Q: What surface does the nanobody cover on this archaeal DUF3795 domain-containing protein?

A: A patch of loops and helices, rich in tryptophan and dotted with charged side chains. The structures and binding effects described here all come from prediction, not from laboratory measurement.

Q: Here are the sequences, each numbered sequentially rather than by an antibody scheme.

Target: MKAPSVRMAACGLDCQTCSLRTFPFDSEAAEEALSWYRKQGWLEEGEGVEEAVVKGLYCKGCHGPRNEHWSPDCWILACCVDARNLDTCTECREFPCKRLLDWSEGNEAYSQALRNLHSISKDFAGREY

Starting nanobody: QVQLQESGGGLVQAGGSLRLSCATSTHMFGFINQAWFRQAPGKEREFVAVLNWNGGSTDYANSVKNRFTISRDNAKNTVYLQMNSLKPEDTAVYYCAAGPPNINYKKKPEYLNWGQGTQVTVSS

The two are predicted to dock like this:
Amino acid sequence: MKAPSVRMAACGLDCQTCSLRTFPFDSEAAEEALSWYRKQGWLEEGEGVEEAVVKGLYCKGCHGPRNEHWSPDCWILACCVDARNLDTCTECREFPCKRLLDWSEGNEAYSQALRNLHSISKDFAGREY
Amino acid sequence: QVQLQESGGGLVQAGGSLRLSCATSTHMFGFINQAWFRQAPGKEREFVAVLNWNGGSTDYANSVKNRFTISRDNAKNTVYLQMNSLKPEDTAVYYCAAGPPNINYKKKPEYLNWGQGTQVTVSS
Repeated sequence: MKAPSVRMAACGLDCQTCSLRTFPFDSEAAEEALSWYRKQGWLEEGEGVEEAVVKGLYCKGCHGPRNEHWSPDCWILACCVDARNLDTCTECREFPCKRLLDWSEGNEAYSQALRNLHSISKDFAGREY
Repeated sequence: QVQLQESGGGLVQAGGSLRLSCATSTHMFGFINQAWFRQAPGKEREFVAVLNWNGGSTDYANSVKNRFTISRDNAKNTVYLQMNSLKPEDTAVYYCAAGPPNINYKKKPEYLNWGQGTQVTVSS
């Protein structure tokens, strides 16, 4: 069974291919996610996909149920989705805001997330904005 | 298994400063919360500070707020606890901890991975 399609994360991370979301539906994602859970000690050697899901070790994306998100207390989720009712930060008139820029400089994955947001932003061309 | 290794503990006089480090053997900084706890003799282990997996949010126990700062160096896979204005009451074994951000550690503490601990002793 295929993973349900999802929108991009509010911060620009690629939830479509994230193994924390896709592992119940894709065997390569399962190998990756379950191996990591076992290294953390959250999953026993004899436990598999069903046990990981029952334990809540999964994510349904920024636009899924909050209690099924990997990080329900994420500040980007609280600001973008909860307070402003936006799909991604590109819809915010302050985009890209200082807090988001500072966050994106923290590592390459976050920098790539910001580049993903720019690639879909109508203001990216730099014309009237 | 995940390995959390604390260092930087020691003996320090009241009013002094100390920085604890917690190194990890995996690339866990992208998807876990990292925290510090402490345990004084004869007392239960108590929360000190937590850093959200995306690096944007911190929280502190009231007893250490404005004196302690949790931070992270992603390039070194290391989390720090900067402890300033130390008091004798801060004497404890300090433990680095890590766990999934969507698990309430008070209800399900078994999801926290723990380091071995490092002793901090604050003399007057």

The first step makes the nanobody mutations Gly56→Glu and Tyr111→Trp. Gly56's backbone hydrogen-bonds to the target's Arg99, while Tyr111 lies against its Trp42 and Lys55, with a backbone bond to Trp42. What happens?

A: The pair is predicted to strengthen binding and becomes the running best. Glu56 gives up that bond but rests on the target's Trp75 and Trp103, and Trp111 keeps the old contacts while reaching Leu57. Both larger side chains probably bury more surface, though their contributions cannot be separated.

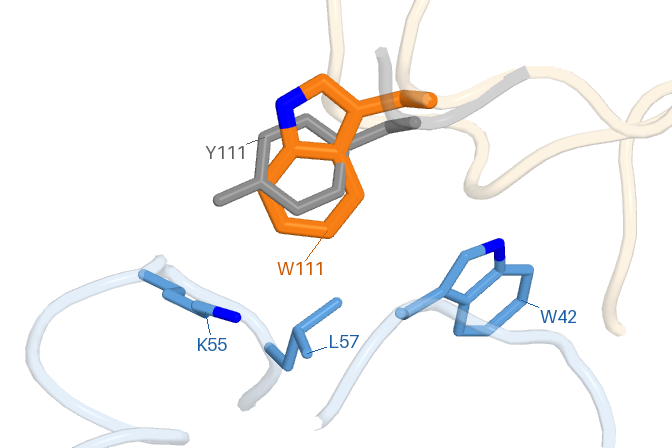
Tyr111→Trp beside the target's Trp42, Lys55 and Leu57, with the old side chain gray, the new one orange and target residues blue. Throughout, dashed lines are the polar contacts of just the one model drawn; the description keeps to bonds found in a majority of the models.

Q: Next come Met28→Tyr, Glu56→His, Pro100→Ile and Trp111→Met. On the target, Met28 touches Trp36, Pro100 sits against Trp42, Leu57 and Trp70, and the other two make the contacts just described.

A: These are predicted to weaken binding greatly, leaving no reliable pose. Losing both the proline and tryptophan rings near the target's Trp42 may contribute, but no single mutation can be blamed.

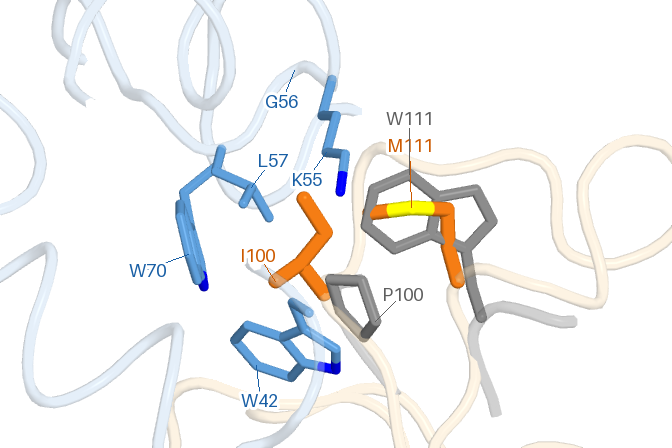
Pro100→Ile and Trp111→Met near the target's Trp42, Leu57 and Trp70.

Q: What about Phe31→Glu, Ser57→Tyr, Gly99→Ala and Pro101→Val? Phe31 touches the target's Leu20 and bonds through its backbone to Trp70. Ser57 grazes Asp73 and Trp75, Gly99 grazes Trp42, and Pro101 rests on Trp70 and Ser71.

A: Binding is predicted to weaken sharply, and the placement becomes uncertain. A charge beside the target's oily Leu20 could be costly, as could removing the rigid proline.

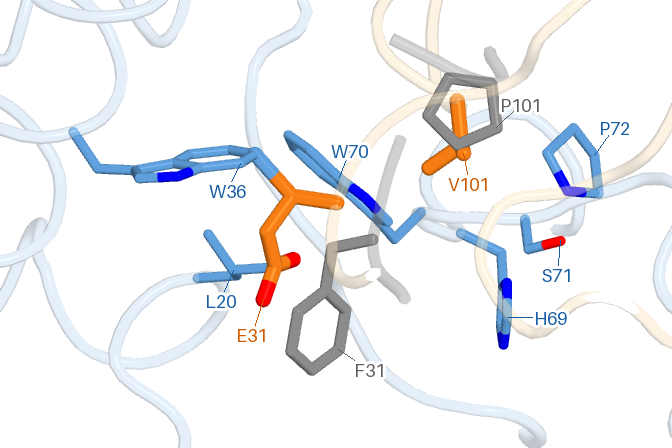
Phe31→Glu and Pro101→Val with the target's Leu20, Trp70 and Ser71.

Q: And Trp53→Phe, Glu56→Leu, Pro101→Ile and Asn102→Asp? Trp53 packs and hydrogen-bonds with the target's Ser71 and Tyr110. Glu56 and Pro101 sit as before. Asn102 bonds to the target's backbone at Gly56 and Trp70, and touches Pro72.

A: The set is predicted to weaken binding severely, with no trustworthy complex to inspect. Aspartate lacks asparagine's side-chain hydrogen-bond donor, which is one possible cause among several.

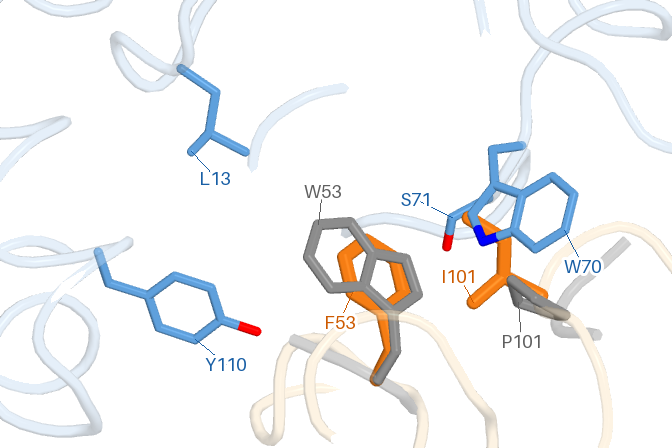
Trp53→Phe and Pro101→Ile overlaid near the target's Trp70, Ser71 and Tyr110.

Q: Take Gly30→Asn, Phe31→Leu, Asn102→Gln and Ile103→Leu. Gly30 brushes the target's Tyr110 and Ile103 its Lys55, while Phe31 and Asn102 both engage its Trp70.

A: Together they are predicted to weaken binding greatly. The substitutions look mild, and without a dependable pose, contacts cannot explain the loss.

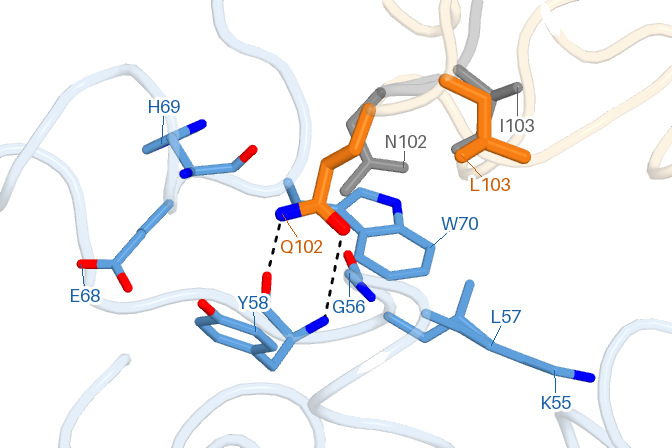
Asn102→Gln and Ile103→Leu near the target's Lys55, Gly56 and Trp70.

Q: How do Gly30→Pro and Asn102→Arg fare, with Gly30 still skimming the target's Tyr110 and Asn102 bonded to its backbone?

A: They are predicted to weaken binding. Arg102 bonds to the target's backbone at Gly56, Tyr58 and Asn67, while Pro30 makes only glancing contacts. The nanobody's Asn74 loses a bond to the target's Gly106. Proline may constrain CDR1, the first binding loop, awkwardly in this setting.

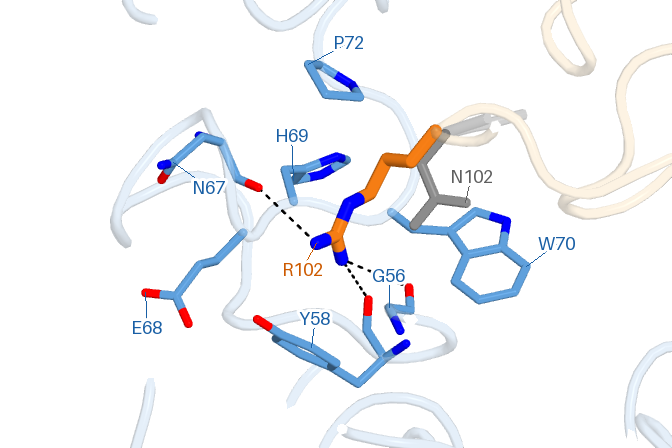
Asn102→Arg among the target's Gly56, Tyr58, Asn67 and Trp70.

Q: What of Gly55→Ser and Gly99→Ile? Gly55 has no consistent contact, and Gly99 only brushes the target's Trp42.

A: This step is predicted to strengthen binding, so both join the running best. Ser55 settles against the target's Asp73, while Ile99 remains peripheral. The nanobody shifts, and its Gln3 pairs with the backbone of the target's Lys39. Replacing flexible glycines may steady the loops, but neither mutation is isolated.

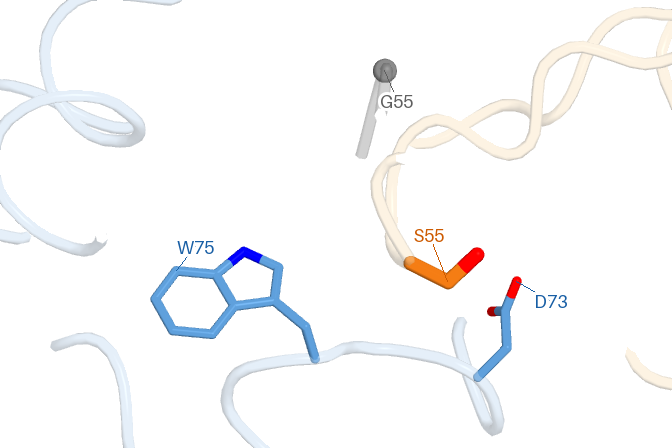
Gly55→Ser, superimposed beside the target's Asp73 and Trp75.

Q: Now Pro100→Tyr alone, where the proline rests on the target's Trp42?

A: It is predicted to weaken binding drastically, and no credible pose emerges. The position probably needs proline's compact shape or its constraint on the CDR3 backbone.

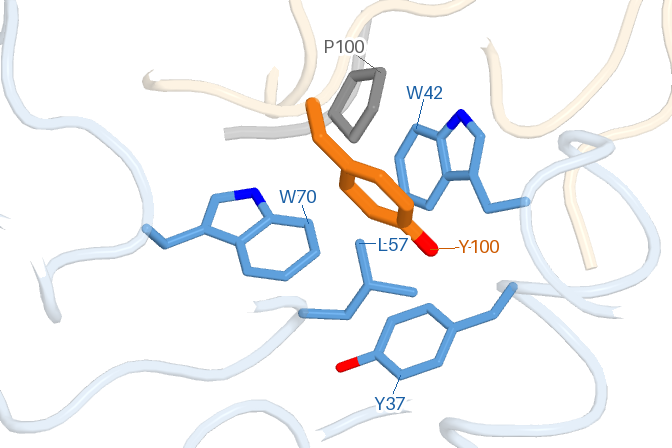
Pro100→Tyr overlaid near the target's Tyr37, Trp42, Leu57 and Trp70.

Q: And Leu112→Lys? The leucine makes slight contact with the target's Gly41 and Trp42.

A: Lysine is predicted to strengthen binding and enters the running best. It forms a salt bridge with the target's Glu44, so a loosely engaged hydrophobic residue gives way to a complementary charge. That is a plausible reason, although the pose also shifts, bringing the nanobody's Phe31 onto the target's Trp36 and Ala109.

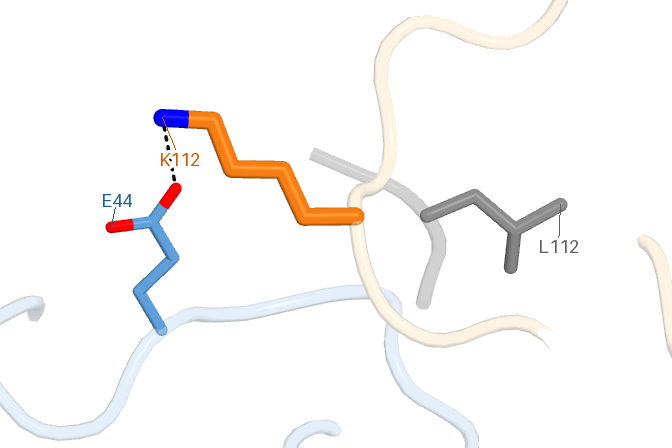
Leu112→Lys, superimposed beside the target's Glu44.

Q: What does Gly30→Pro do by itself? The glycine's backbone now hydrogen-bonds to the target's Tyr110.

A: It is predicted to weaken binding. Pro30 lies against the target's Asn107, Ala109 and Tyr110, but the bond disappears and the neighbouring Phe31 leaves the target's Trp36 and Ala109. With the other loops as they stand, the new packing apparently does not repay those losses.

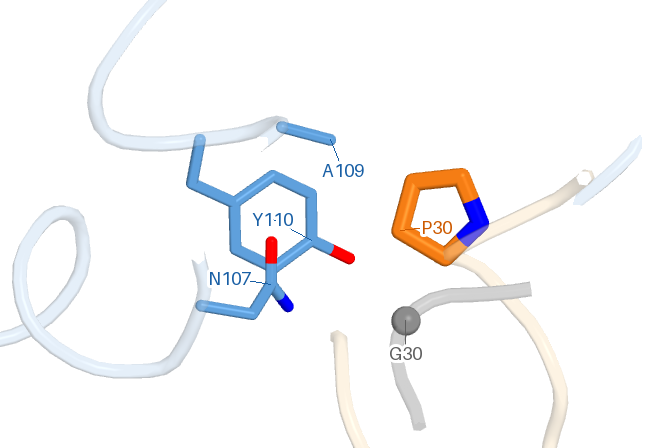
Gly30→Pro beside the target's Asn107, Ala109 and Tyr110.

Q: Consider Gly30→Glu, Pro100→Phe, Asn102→Asp and Asn113→Leu. On the target, Gly30 bonds to Tyr110, Pro100 touches Trp42, Leu57 and Trp70, Asn102 bonds to Gly56, His69 and Trp70, and Asn113 touches Gly41.

A: The combination is predicted to weaken binding heavily, with no convincing pose. Phenylalanine at 100 resembles the earlier tyrosine and is a suspect, though the other mutations may contribute.

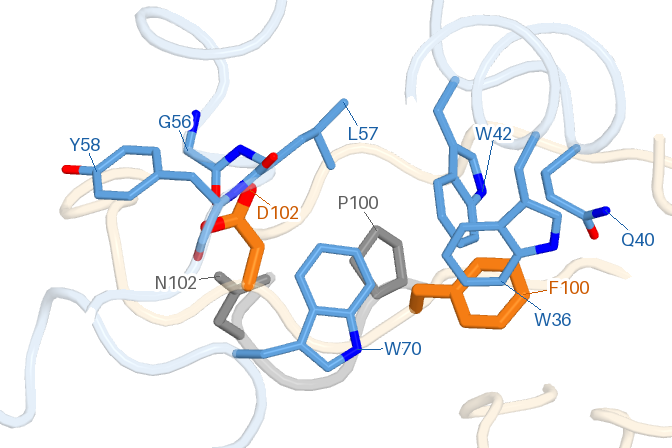
Asn102→Asp and Pro100→Phe overlaid near the target's Trp42, Gly56 and Trp70.

Q: What about Gly30→Pro with Ser55→Phe? Gly30 has its bond to the target's Tyr110, and Ser55 now hydrogen-bonds to Asp73.

A: These are predicted to weaken binding. The pose moves, with Pro30 against the target's Ala109 and Tyr110 and Phe55 against Gly106 and Tyr110. Phenylalanine cannot replace serine's hydrogen bond, but Pro30 alone is already unfavorable here, so its partner's effect is unclear.

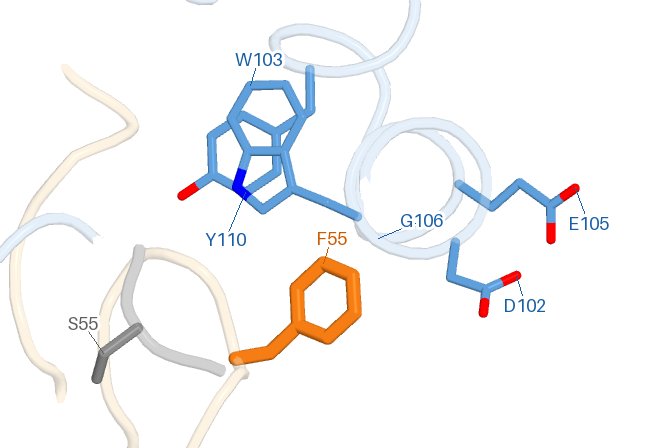
Ser55→Phe, superimposed near the target's Trp103, Gly106 and Tyr110.

Q: And Asn54→Asp with Ile99→Glu? Asn54 bonds to the target's Ser71 and the backbone of Trp75, and touches Cys74 and Trp103. Ile99 skims Trp42.

A: The pair is predicted to weaken binding markedly, and the nanobody has no reliable placement. Both add negative charge, which might be repelled by the target's Asp73 or poorly solvated beside its tryptophans.

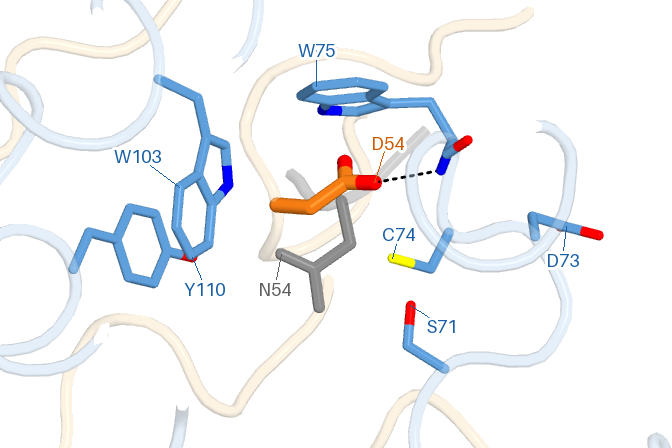
Asn54→Asp among the target's Ser71, Asp73, Cys74 and Trp75.

Q: How about Asn102→Arg alone? The asparagine bonds to the target's backbone at Gly56, His69 and Trp70, and lies against Trp70 and Pro72.

A: It is predicted to leave binding essentially unchanged and is not kept. Arginine bonds to the target's backbone at Gly56, Tyr58, Asn67 and His69, and touches Glu68 and Pro72. However, it lets go of Trp70, and the nanobody's Gly30 and Phe31 lose backbone bonds. Gains and losses seem to cancel.

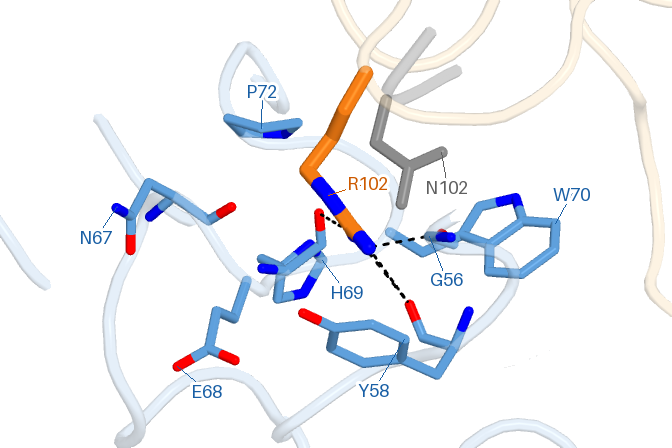
Asn102→Arg beside the target's Gly56, Tyr58, Asn67 and His69.

Q: And Pro101→Ile, where proline sits on the target's Trp70 and Ser71?

A: That mutation is predicted to weaken binding greatly. Isoleucine keeps the contact with Ser71 but loses Trp70, suggesting that a hydrophobic side chain cannot simply stand in for the proline ring.

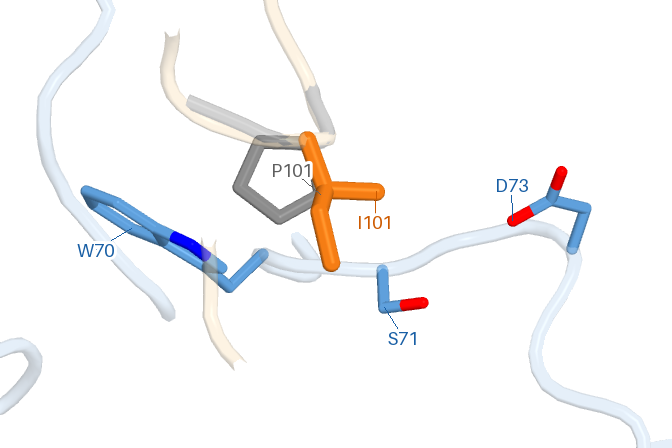
Pro101→Ile near the target's Trp70, Ser71 and Asp73.

Q: What about Pro101→Leu with Asn113→Leu, starting from that same proline contact and Asn113 against the target's Gly41?

A: Binding is again predicted to weaken sharply. Leu101 retains both Trp70 and Ser71, and Leu113 touches the target's Gln40. Yet in CDR2, the nanobody's Asn54 and Ser55 lose bonds to the target's Trp75 and Asp73. Proline may matter more for loop geometry than for contact, though Leu113 could share the blame.

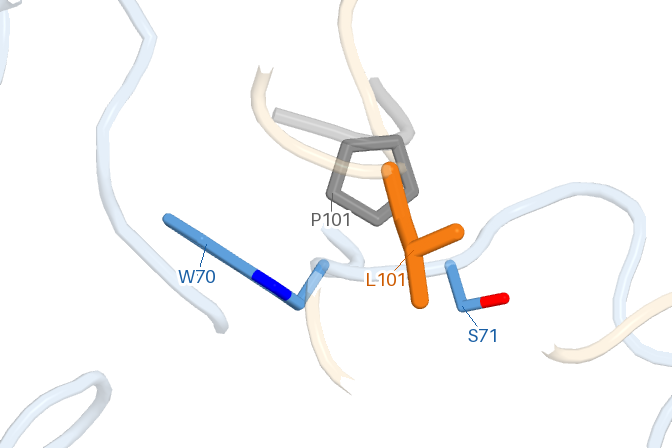
Pro101→Leu beside the target's Trp70 and Ser71.

Q: Take Gly30→Pro, Trp53→Pro, Asn54→Ala and Asn102→Arg. On the target, Gly30 bonds to Tyr110, Trp53 rests on Trp103, Asn54 engages Ser71, Cys74, Trp75 and Trp103, and Asn102 holds the backbone around Trp70.

A: The combination is predicted to strengthen binding and becomes the running best. Pro53's backbone bonds to the target's Trp103, and Ala54 keeps the Cys74 contact and Trp75 backbone bond. Pro30 lies on Ala109 and Tyr110, and Arg102 regains its broad backbone network. The pose shifts, putting the nanobody's Phe29 and Phe31 on the target's Leu20. Pro30 alone is unfavorable and Arg102 neutral, so the smaller CDR2 residues may allow a fit that suits them, or may supply the gain themselves.

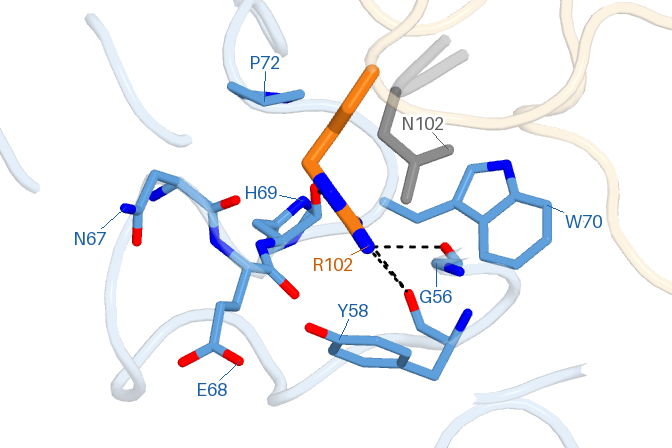
Asn102→Arg with the target's Gly56, Tyr58, Asn67, Glu68, His69 and Pro72.

Q: Which design is best overall?

A: This last one, which has a confidently modelled interface and is predicted to bind far more strongly than the start. It carries Gly30→Pro, Trp53→Pro, Asn54→Ala, Gly55→Ser, Gly56→Glu, Gly99→Ile, Asn102→Arg, Tyr111→Trp and Leu112→Lys.

Final nanobody: QVQLQESGGGLVQAGGSLRLSCATSTHMFPFINQAWFRQAPGKEREFVAVLNPASESTDYANSVKNRFTISRDNAKNTVYLQMNSLKPEDTAVYYCAAIPPRINYKKKPEWKNWGQGTQVTVSS

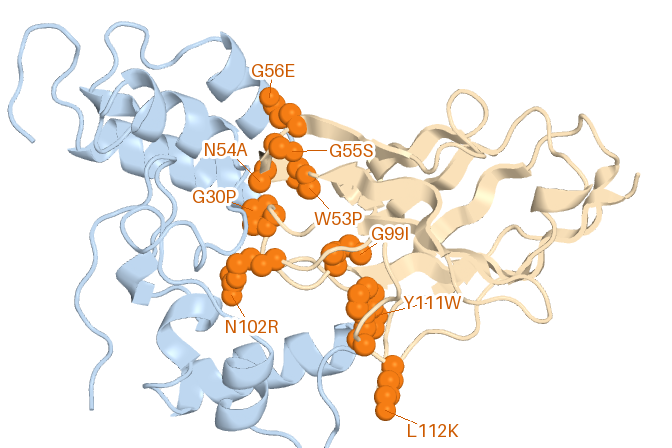
The final complex, with the target pale blue, the nanobody pale orange and side chains that differ from the start as orange spheres.

Q: So what does this target want from a binder?

A: The predictions favor hydrophobic rings over its aromatic surface. The nanobody's Pro100 and Trp111 cover the target's Trp42, Pro101 meets Leu57 and Trp70, and Phe29, Phe31 and Ile32 cover the patch formed by Leu20, Trp36 and Trp70. At nanobody position 102, they favor a hydrogen-bond donor, asparagine or arginine, facing the target's loop backbone.

In CDR2, the favored arrangement is compact residues at 53 to 55, followed by Glu56, which lies on the target's Trp75 and Trp103 and finally forms a salt bridge with Arg99. Lysine at 112 is favored too, although its bridge to the target's Glu44 is not evident in the final pose, where the nanobody's Asn113 bonds to that residue.

Above all, the predictions argue against replacing Pro100 or Pro101. Acidic residues at nanobody positions 31, 54, 99 and 102 also look risky, though they appear only in combinations. Proline at 30 is favored only alongside the reshaped CDR2 and Arg102, so it is best avoided on its own.